Interviewer: How does a small helical protein grip a surface where oily side chains lie among charged ones? That is the problem posed by this site on a PA2169 family four-helix-bundle protein from a Flavobacteriales bacterium.

The target sequence is: MMNREQQIEQLQVLLDRSYDSYQGYSKAAENVEEKALKLFLFNVSLERKDNSMALSQIITDLGGTPDDSGTLKGAAHRTWFDLKSMMMTNTEEVIIEECLRGEEKLVEDYMSVLKEADFPKNIENMLARQLGTVQSRVKKLETLAELETA

The starting minibinder, 73 residues long, is: SEAARRRMRQLMARADGLQRQIDDAKRQLAASPGGRRGDELRARIRSLQAQMADTLYQMLVVRLSDERAQRAQ

Modelled complex:
């Protein structure tokens, strides 16, 4: 059984991870020259930004104060230094695989929060919808990664 | 890989159409940003952007599949 403050804490973890994912995809898109991949990554970044905004609103609705500065968590998945290293030496294959690694971790975070938390049904449904969008992109990134491997 | 070029042209035409719809919906939203109409336009833009992402994904699959087939020679 999880109290209101524990619910807010779990939502803040997802907010931090979603916001970091947004920044990571946005940066990856800047460093890809091929138009279709660049715009695909940018569109994924927009989805993650939308997810983070919805999480921030839910935290506010629960009486919390969301921290969406990106300074507390999220560095473990994808950081500026990881993306900078990718930019200097990396192929589309490496960029796609790094994005896939980050997304797989994000799926784990959503599943853990949904498994452990006792949210109102409307919040649970929203988190499940967000998880569905992340899982859909993981499957697409997996396909792209396989096609890059000769 | 004439089939790949034909499929790519089809996907590019779809992306062009989606972009025009997104641009039009954004213009309408700028003219009516609030209320139920604004909410409907934002939802439409999100839906069109999701369709664009799927189209771009299909373009990537076509390109990468064709490149992979050439490497297998």
């Amino acid at each position: 059984m999880m109290n209101r403050e524990q619910q807010i804490e779990q939502l803040q973890v997802l907010l931090d991870r979603s916001y970091d994912s947004y920044q990571g995809y946005s940066k990856a898109a800047e460093n890809v020259e091929e138009k279709a991949l660049k715009l695909f990554l940018f569109n994924v970044s927009l989805e993650r930004k939308d997810n983070s905004m919805a999480l921030s609103q839910i935290i506010t609705d629960l009486g919390g104060t969301p921290d969406d500065s990106g300074t507390l968590k999220g560095a473990a998945h994808r950081t500026w230094f990881d993306l900078k290293s990718m930019m200097m030496t990396n192929t589309e294959e490496v960029i796609i695989e790094e994005c896939l690694r980050g997304e797989e971790k994000l799926v784990e975070d959503y599943m853990s929060v949904l498994k452990e938390a006792d949210f109102p049904k409307n919040i649970e449904n929203m988190l499940a919808r967000q998880l569905g969008t992340v899982q859909s992109r993981v499957k697409k990134l997996e396909t792209l990664a396989e096609l890059e491997t000769a | 890989s004439e089939a790949a070029r034909r499929r790519m042209r089809q996907l590019m035409a779809r992306a062009d159409g989606l972009q025009r719809q997104i641009d039009d919906a954004k213009r309408q939203l700028a003219a009516s940003p609030g209320g139920r109409r604004g909410d409907e336009l934002r939802a439409r833009i999100r839906s069109l952007q999701a369709q664009m992402a799927d189209t771009l994904y299909q373009m990537l699959v076509v390109r990468l599949s064709d490149e992979r087939a050439q490497r297998a020679q």

Designer: Every structure here is computed, and every verdict on binding is a prediction from a modeled interface, not a measurement. The binder starts with its second helix against the target, laying Leu56, Tyr57, Leu60 and Leu64 over a patch that includes target Phe40 and Leu144.

Interviewer: How does p.Gln49Ser + p.Tyr57Val change the binder's affinity for the target?

Designer: It probably lowers it, so the start remains the running best. Binder Tyr57 lies against target Phe40, Lys140, Thr143 and Leu144, while binder Gln49 grazes target Asn43 and Leu46. The mutant cannot be placed reliably. Valine may be too small to replace the ring, but the two mutations are not separated.

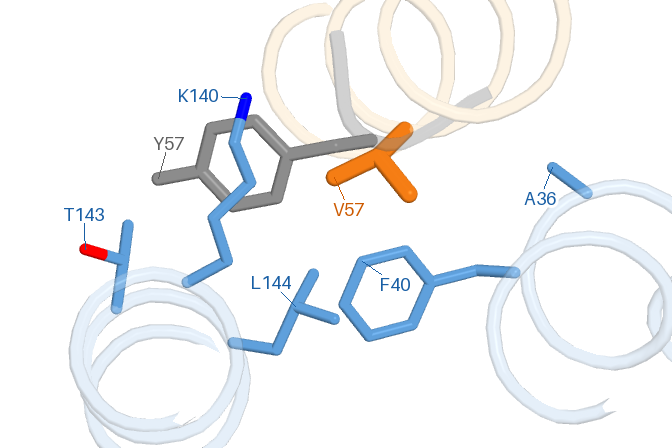
The p.Tyr57Val site, with the old side chain gray, the new one orange, and target residues including Phe40, Lys140 and Leu144 blue. Each close-up shows one of several predicted models, with close polar atoms joined by dashes; the discussion ignores those that don't recur across predictions.

Interviewer: Does p.Met8Arg improve binding?

Designer: Yes, the predicted gain is large, and this becomes the running best. Position 8 is in the binder's first helix, where neither methionine nor arginine keeps in touch with the target. The contacts do not explain the gain.

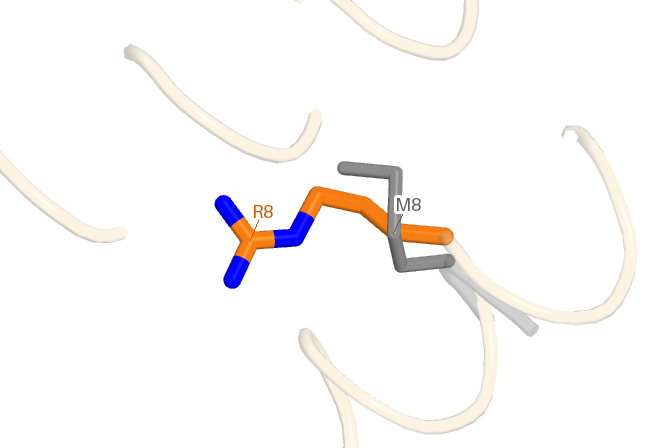
The p.Met8Arg site, with no target residue near enough to draw.

Interviewer: How would binding shift if the binder took on p.Leu60Trp?

Designer: It would likely weaken sharply, so leucine stays. Binder Leu60 nestles among target Ala36, Leu37, Phe40 and Leu144, and with tryptophan no dependable bound arrangement emerges. The double ring is presumably too bulky for that space.

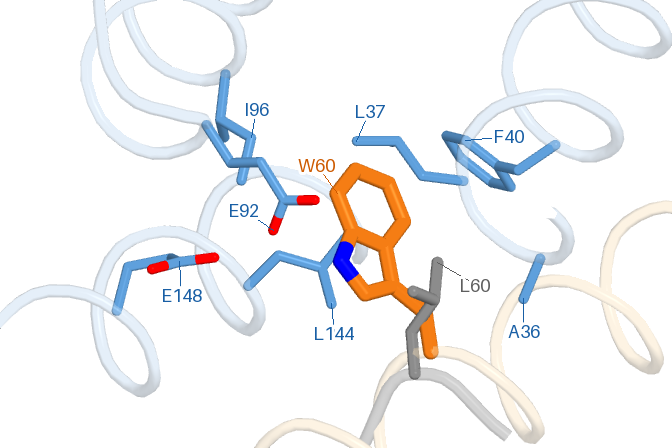
The p.Leu60Trp site, with target Ala36, Leu37, Phe40 and Leu144.

Interviewer: What does p.Arg63Lys do to affinity?

Designer: It probably lowers it a great deal, and is dropped. Binder Arg63, on the second helix, forms salt bridges with target Glu34 and Glu92. Lysine still touches Glu34 but makes neither bridge. Binder Leu64 also loses target Leu144, and binder Arg71 loses its hydrogen bond to the backbone of target Leu147. Positive charge alone seems insufficient without arginine's reach and broad guanidinium group.

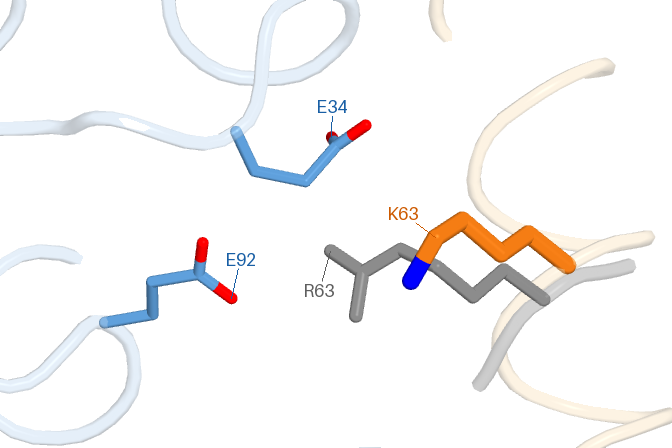
The p.Arg63Lys site, with target Glu34 and Glu92.

Interviewer: Does p.Tyr57Asn + p.Arg63Glu improve binding?

Designer: No, predicted binding is far worse, and neither is kept. This design has no trustworthy placement on the target. It removes the ring that covers target Phe40 and Leu144, and puts an acid where arginine paired with target Glu34 and Glu92. Lost packing and charge repulsion could both contribute.

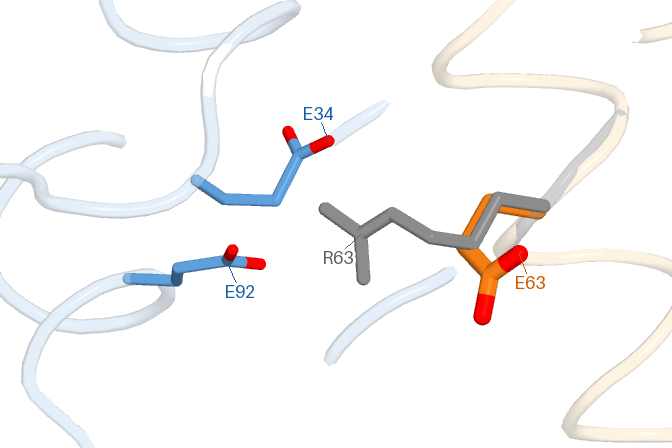
The p.Arg63Glu site, with the variant laid onto the earlier design's pose beside target Glu34 and Glu92.

Interviewer: How would binding shift with p.Arg46Lys + p.Gln49Arg?

Designer: It would probably strengthen, and both mutations join the running best. On the binder's second helix, position 46 only brushes target Asp50 with either side chain. At 49, glutamine's faint contacts give way to an arginine resting on target Leu46. Binder Asp54 gains a salt bridge to target Arg137, and binder Arg71 replaces Arg68 against target Ala150. The contacts point toward position 49, though this pair alone cannot assign the credit.

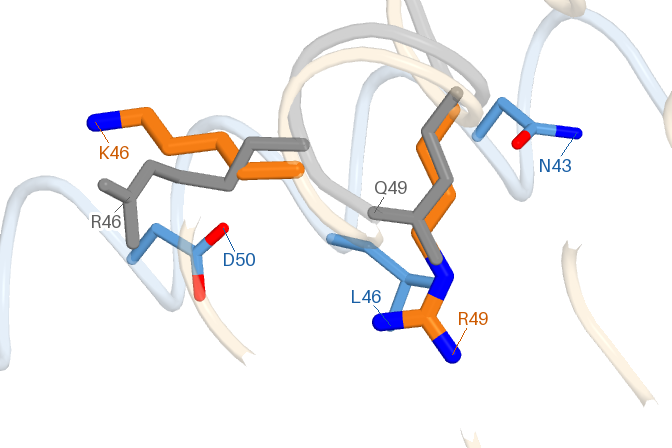
The p.Arg46Lys + p.Gln49Arg sites, with target Asn43, Leu46 and Asp50.

Interviewer: How does p.Arg49Lys change affinity?

Designer: It probably lowers it steeply, so arginine stays. Lysine gives up target Leu46 and only skims target Asn43, and the bridge from binder Asp54 to target Arg137 disappears. Since the charge is unchanged, arginine's length and shape appear to matter here.

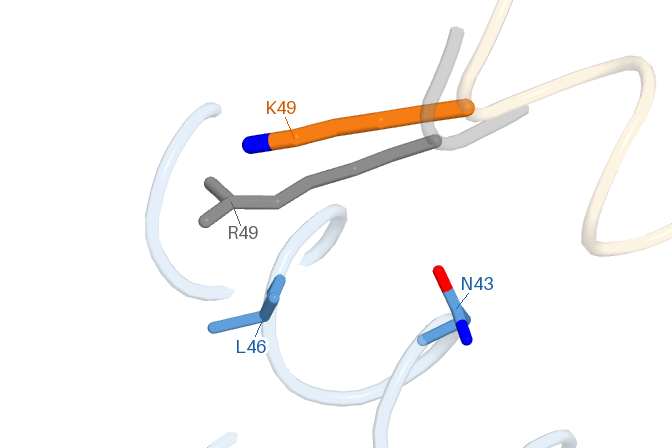
The p.Arg49Lys site, with target Asn43 and Leu46.

Interviewer: Does p.Met59Tyr improve binding?

Designer: Yes, it is predicted to, and this becomes the running best. Methionine at this second-helix position hardly reaches target Ala36, whereas tyrosine sits against it. The first helix also engages: binder Met12 meets target Lys35 and Ala36, and binder Asp16 forms a salt bridge with that lysine. The ring may help seat both helices at this edge.

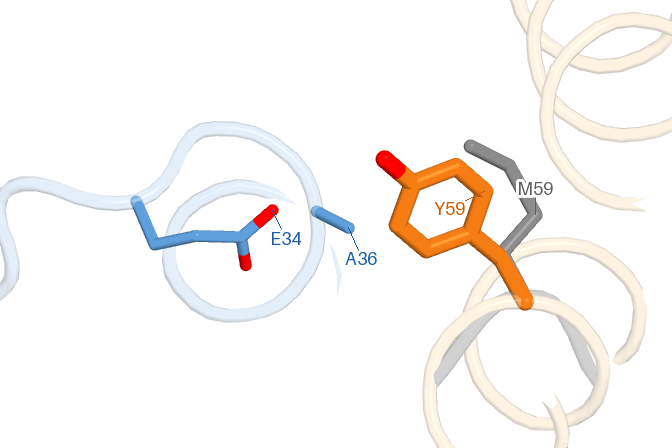
The p.Met59Tyr site, with target Glu34 and Ala36.

Interviewer: How would binding respond to p.Arg49Asn + p.Leu60Met?

Designer: It would likely weaken, and neither is carried forward. Asparagine only grazes target Asn43 and Leu46, giving up arginine's firmer contact with the latter. Methionine keeps target Ala36 and Leu37 but loses Phe40 and Leu144. The new contacts of binder Met12 and Asp16 vanish too. Either mutation could be responsible.

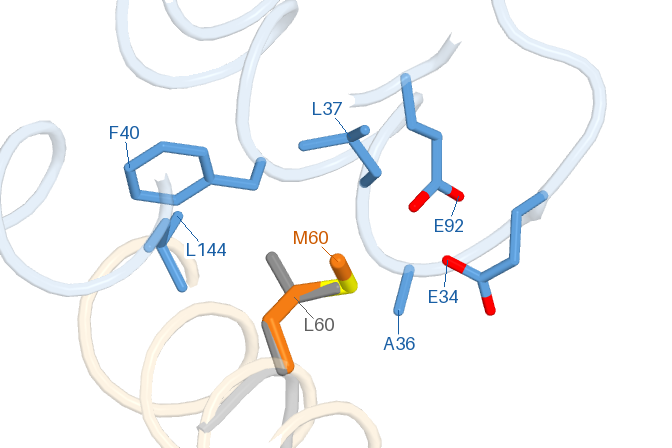
The p.Leu60Met site, with target Ala36, Leu37, Phe40 and Leu144.

Interviewer: How does p.Leu60Ile change affinity?

Designer: It probably leaves it about the same, so the running best keeps leucine. Isoleucine meets the same target residues, Ala36, Leu37, Phe40 and Leu144, although binder Arg71 loses its hydrogen bond to the backbone of target Leu147. This spot seems to suit a branched hydrophobic side chain of leucine's size.

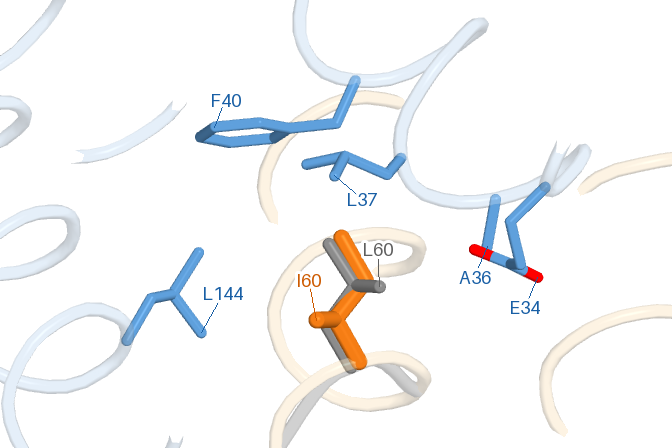
The p.Leu60Ile site, with target Ala36, Leu37, Phe40 and Leu144.

Interviewer: Does p.Leu56Ala + p.Tyr57Trp improve binding?

Designer: No, the prediction is roughly neutral, and the pair is not kept. Alanine retains leucine's contacts with target Ala36, Leu39 and Phe40. Tryptophan covers the same residues as tyrosine and adds a hydrogen bond to the backbone of target Lys140. Binder Met52 picks up target Leu39, while binder Leu60 loses target Phe40. Both mutations may be harmless, or one may offset the other.

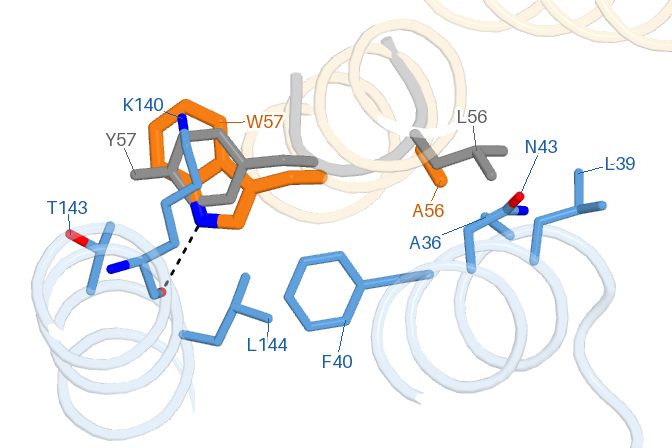
The p.Leu56Ala + p.Tyr57Trp sites, with target Leu39, Phe40, Lys140 and Leu144.

Interviewer: How would binding shift if the binder took on p.Arg71Tyr?

Designer: It would probably not shift much, and arginine stays. Near the end of the second helix, binder Arg71 hydrogen-bonds to the backbone of target Leu147 and Ala150. Tyrosine finds no lasting partner, and binder Leu64 slips off target Leu144. Those hydrogen bonds may be worth little because water competes for them near the chain ends.

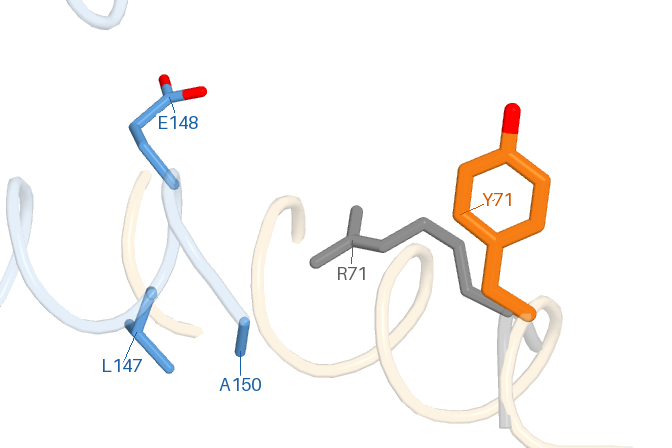
The p.Arg71Tyr site, with target Leu147, Glu148 and Ala150.

Interviewer: What does p.Met52Lys do to affinity?

Designer: It probably leaves it about unchanged, and is not adopted. Binder Met52, on the second helix, leans on target Asn43, while lysine only brushes that residue and target Leu39. Methionine's contact with a polar neighbor apparently contributes little.

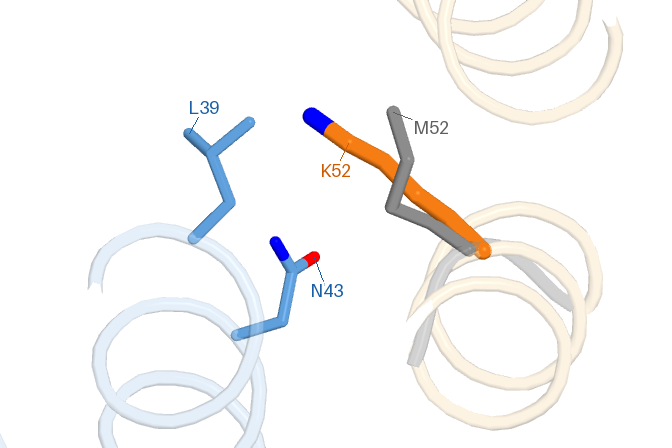
The p.Met52Lys site, with target Leu39 and Asn43.

Interviewer: Does p.Arg49Met improve binding?

Designer: No, it is expected to make binding worse, so arginine stays. Methionine rests on target Leu46 just as arginine does, so the contacts do not account for the loss. Taken with the lysine result, this suggests that the position benefits from packing and positive charge together.

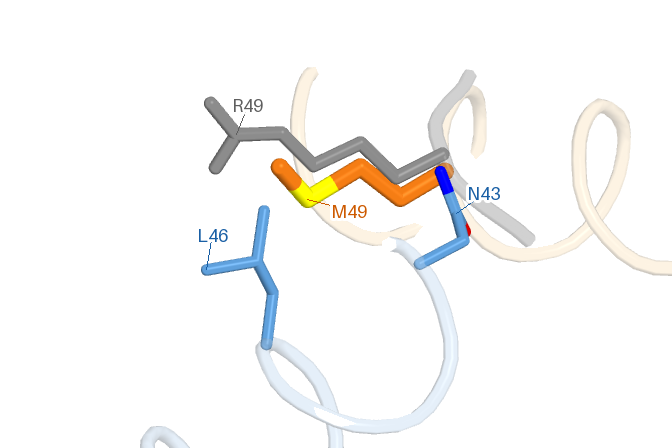
The p.Arg49Met site, with target Asn43 and Leu46.

Interviewer: How would binding shift with p.Arg63His?

Designer: It would likely weaken, and the mutation is dropped. In the running best, binder Arg63 lies against target Glu34 and bridges to target Glu92. Histidine holds neither, and binder Met12 loses target Lys35 and Ala36. Being shorter and mostly uncharged, histidine is presumably a poor partner for these acids.

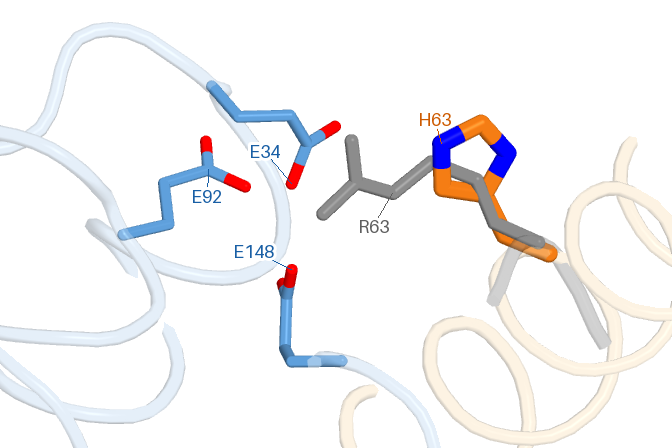
The p.Arg63His site, with target Glu34, Glu92 and Glu148.

Interviewer: How does p.Arg49Gln + p.Ala53Arg change affinity?

Designer: It probably leaves it about where it is, so the running best stands. Glutamine loosens the contact with target Leu46. One helical turn along, binder Ala53 touches target Phe40, whereas arginine reaches target Asn43, Val44 and Glu47. It hydrogen-bonds to the Asn43 backbone and bridges to Glu47, but also approaches the like charge of target Arg137.

Elsewhere, binder Arg68 gains target Leu147, and binder Arg71 bonds to the backbone of target Glu148. Binder Met52 loses target Asn43, and binder Asp54 loses its bridge to target Arg137. Gains and losses plausibly cancel.

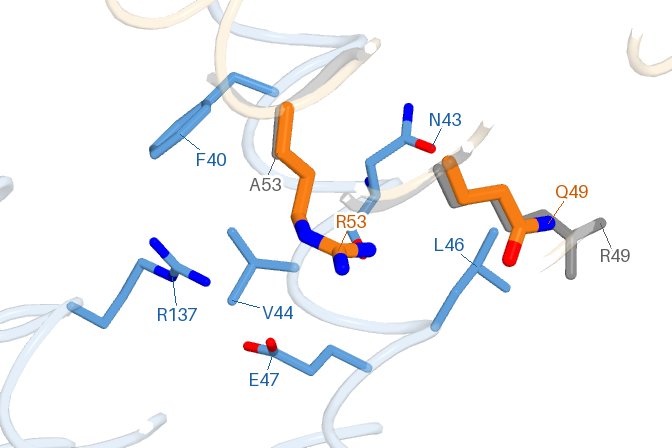
The p.Arg49Gln + p.Ala53Arg sites, with target Asn43, Leu46, Glu47 and Arg137.

Interviewer: Which design comes out best overall?

Designer: The one carrying p.Met8Arg + p.Arg46Lys + p.Gln49Arg + p.Met59Tyr. It is predicted to bind far better than the start, and its interface is modeled with confidence.

Its sequence is: SEAARRRRRQLMARADGLQRQIDDAKRQLAASPGGRRGDELRARIKSLRAQMADTLYQYLVVRLSDERAQRAQ

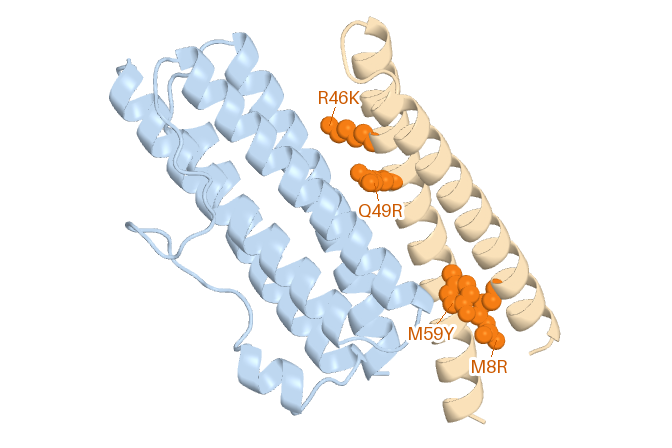
The whole final complex, with the target pale blue, the binder pale orange, and side chains that differ from the start as orange spheres.

Interviewer: So what does this target want from a binder?

Designer: The predictions favor a hydrophobic helix face over target Phe40 and Leu144, with leucine or isoleucine at binder position 60. A large aromatic at 57 also seems preferred, though that position only changes alongside others. Binder Leu56 and Leu64 extend this face, and tyrosine is favored at 59, beside target Ala36.

Around that core, they favor arginine at binder position 63, facing target Glu34 and Glu92, and at 49, against target Leu46. Binder Asp54 pairs with target Arg137 and Lys140, but is never varied. Arginine at binder position 8 is strongly favored with no contact to explain it, while 52 and 71 each tolerate the replacement tried.

The predictions argue against tryptophan at binder position 60, methionine at 49, histidine at 63 and, less certainly, a small side chain at 57 or an acid at 63. They also warn against treating lysine as a stand-in for arginine: at both 49 and 63, that swap carries a large predicted cost.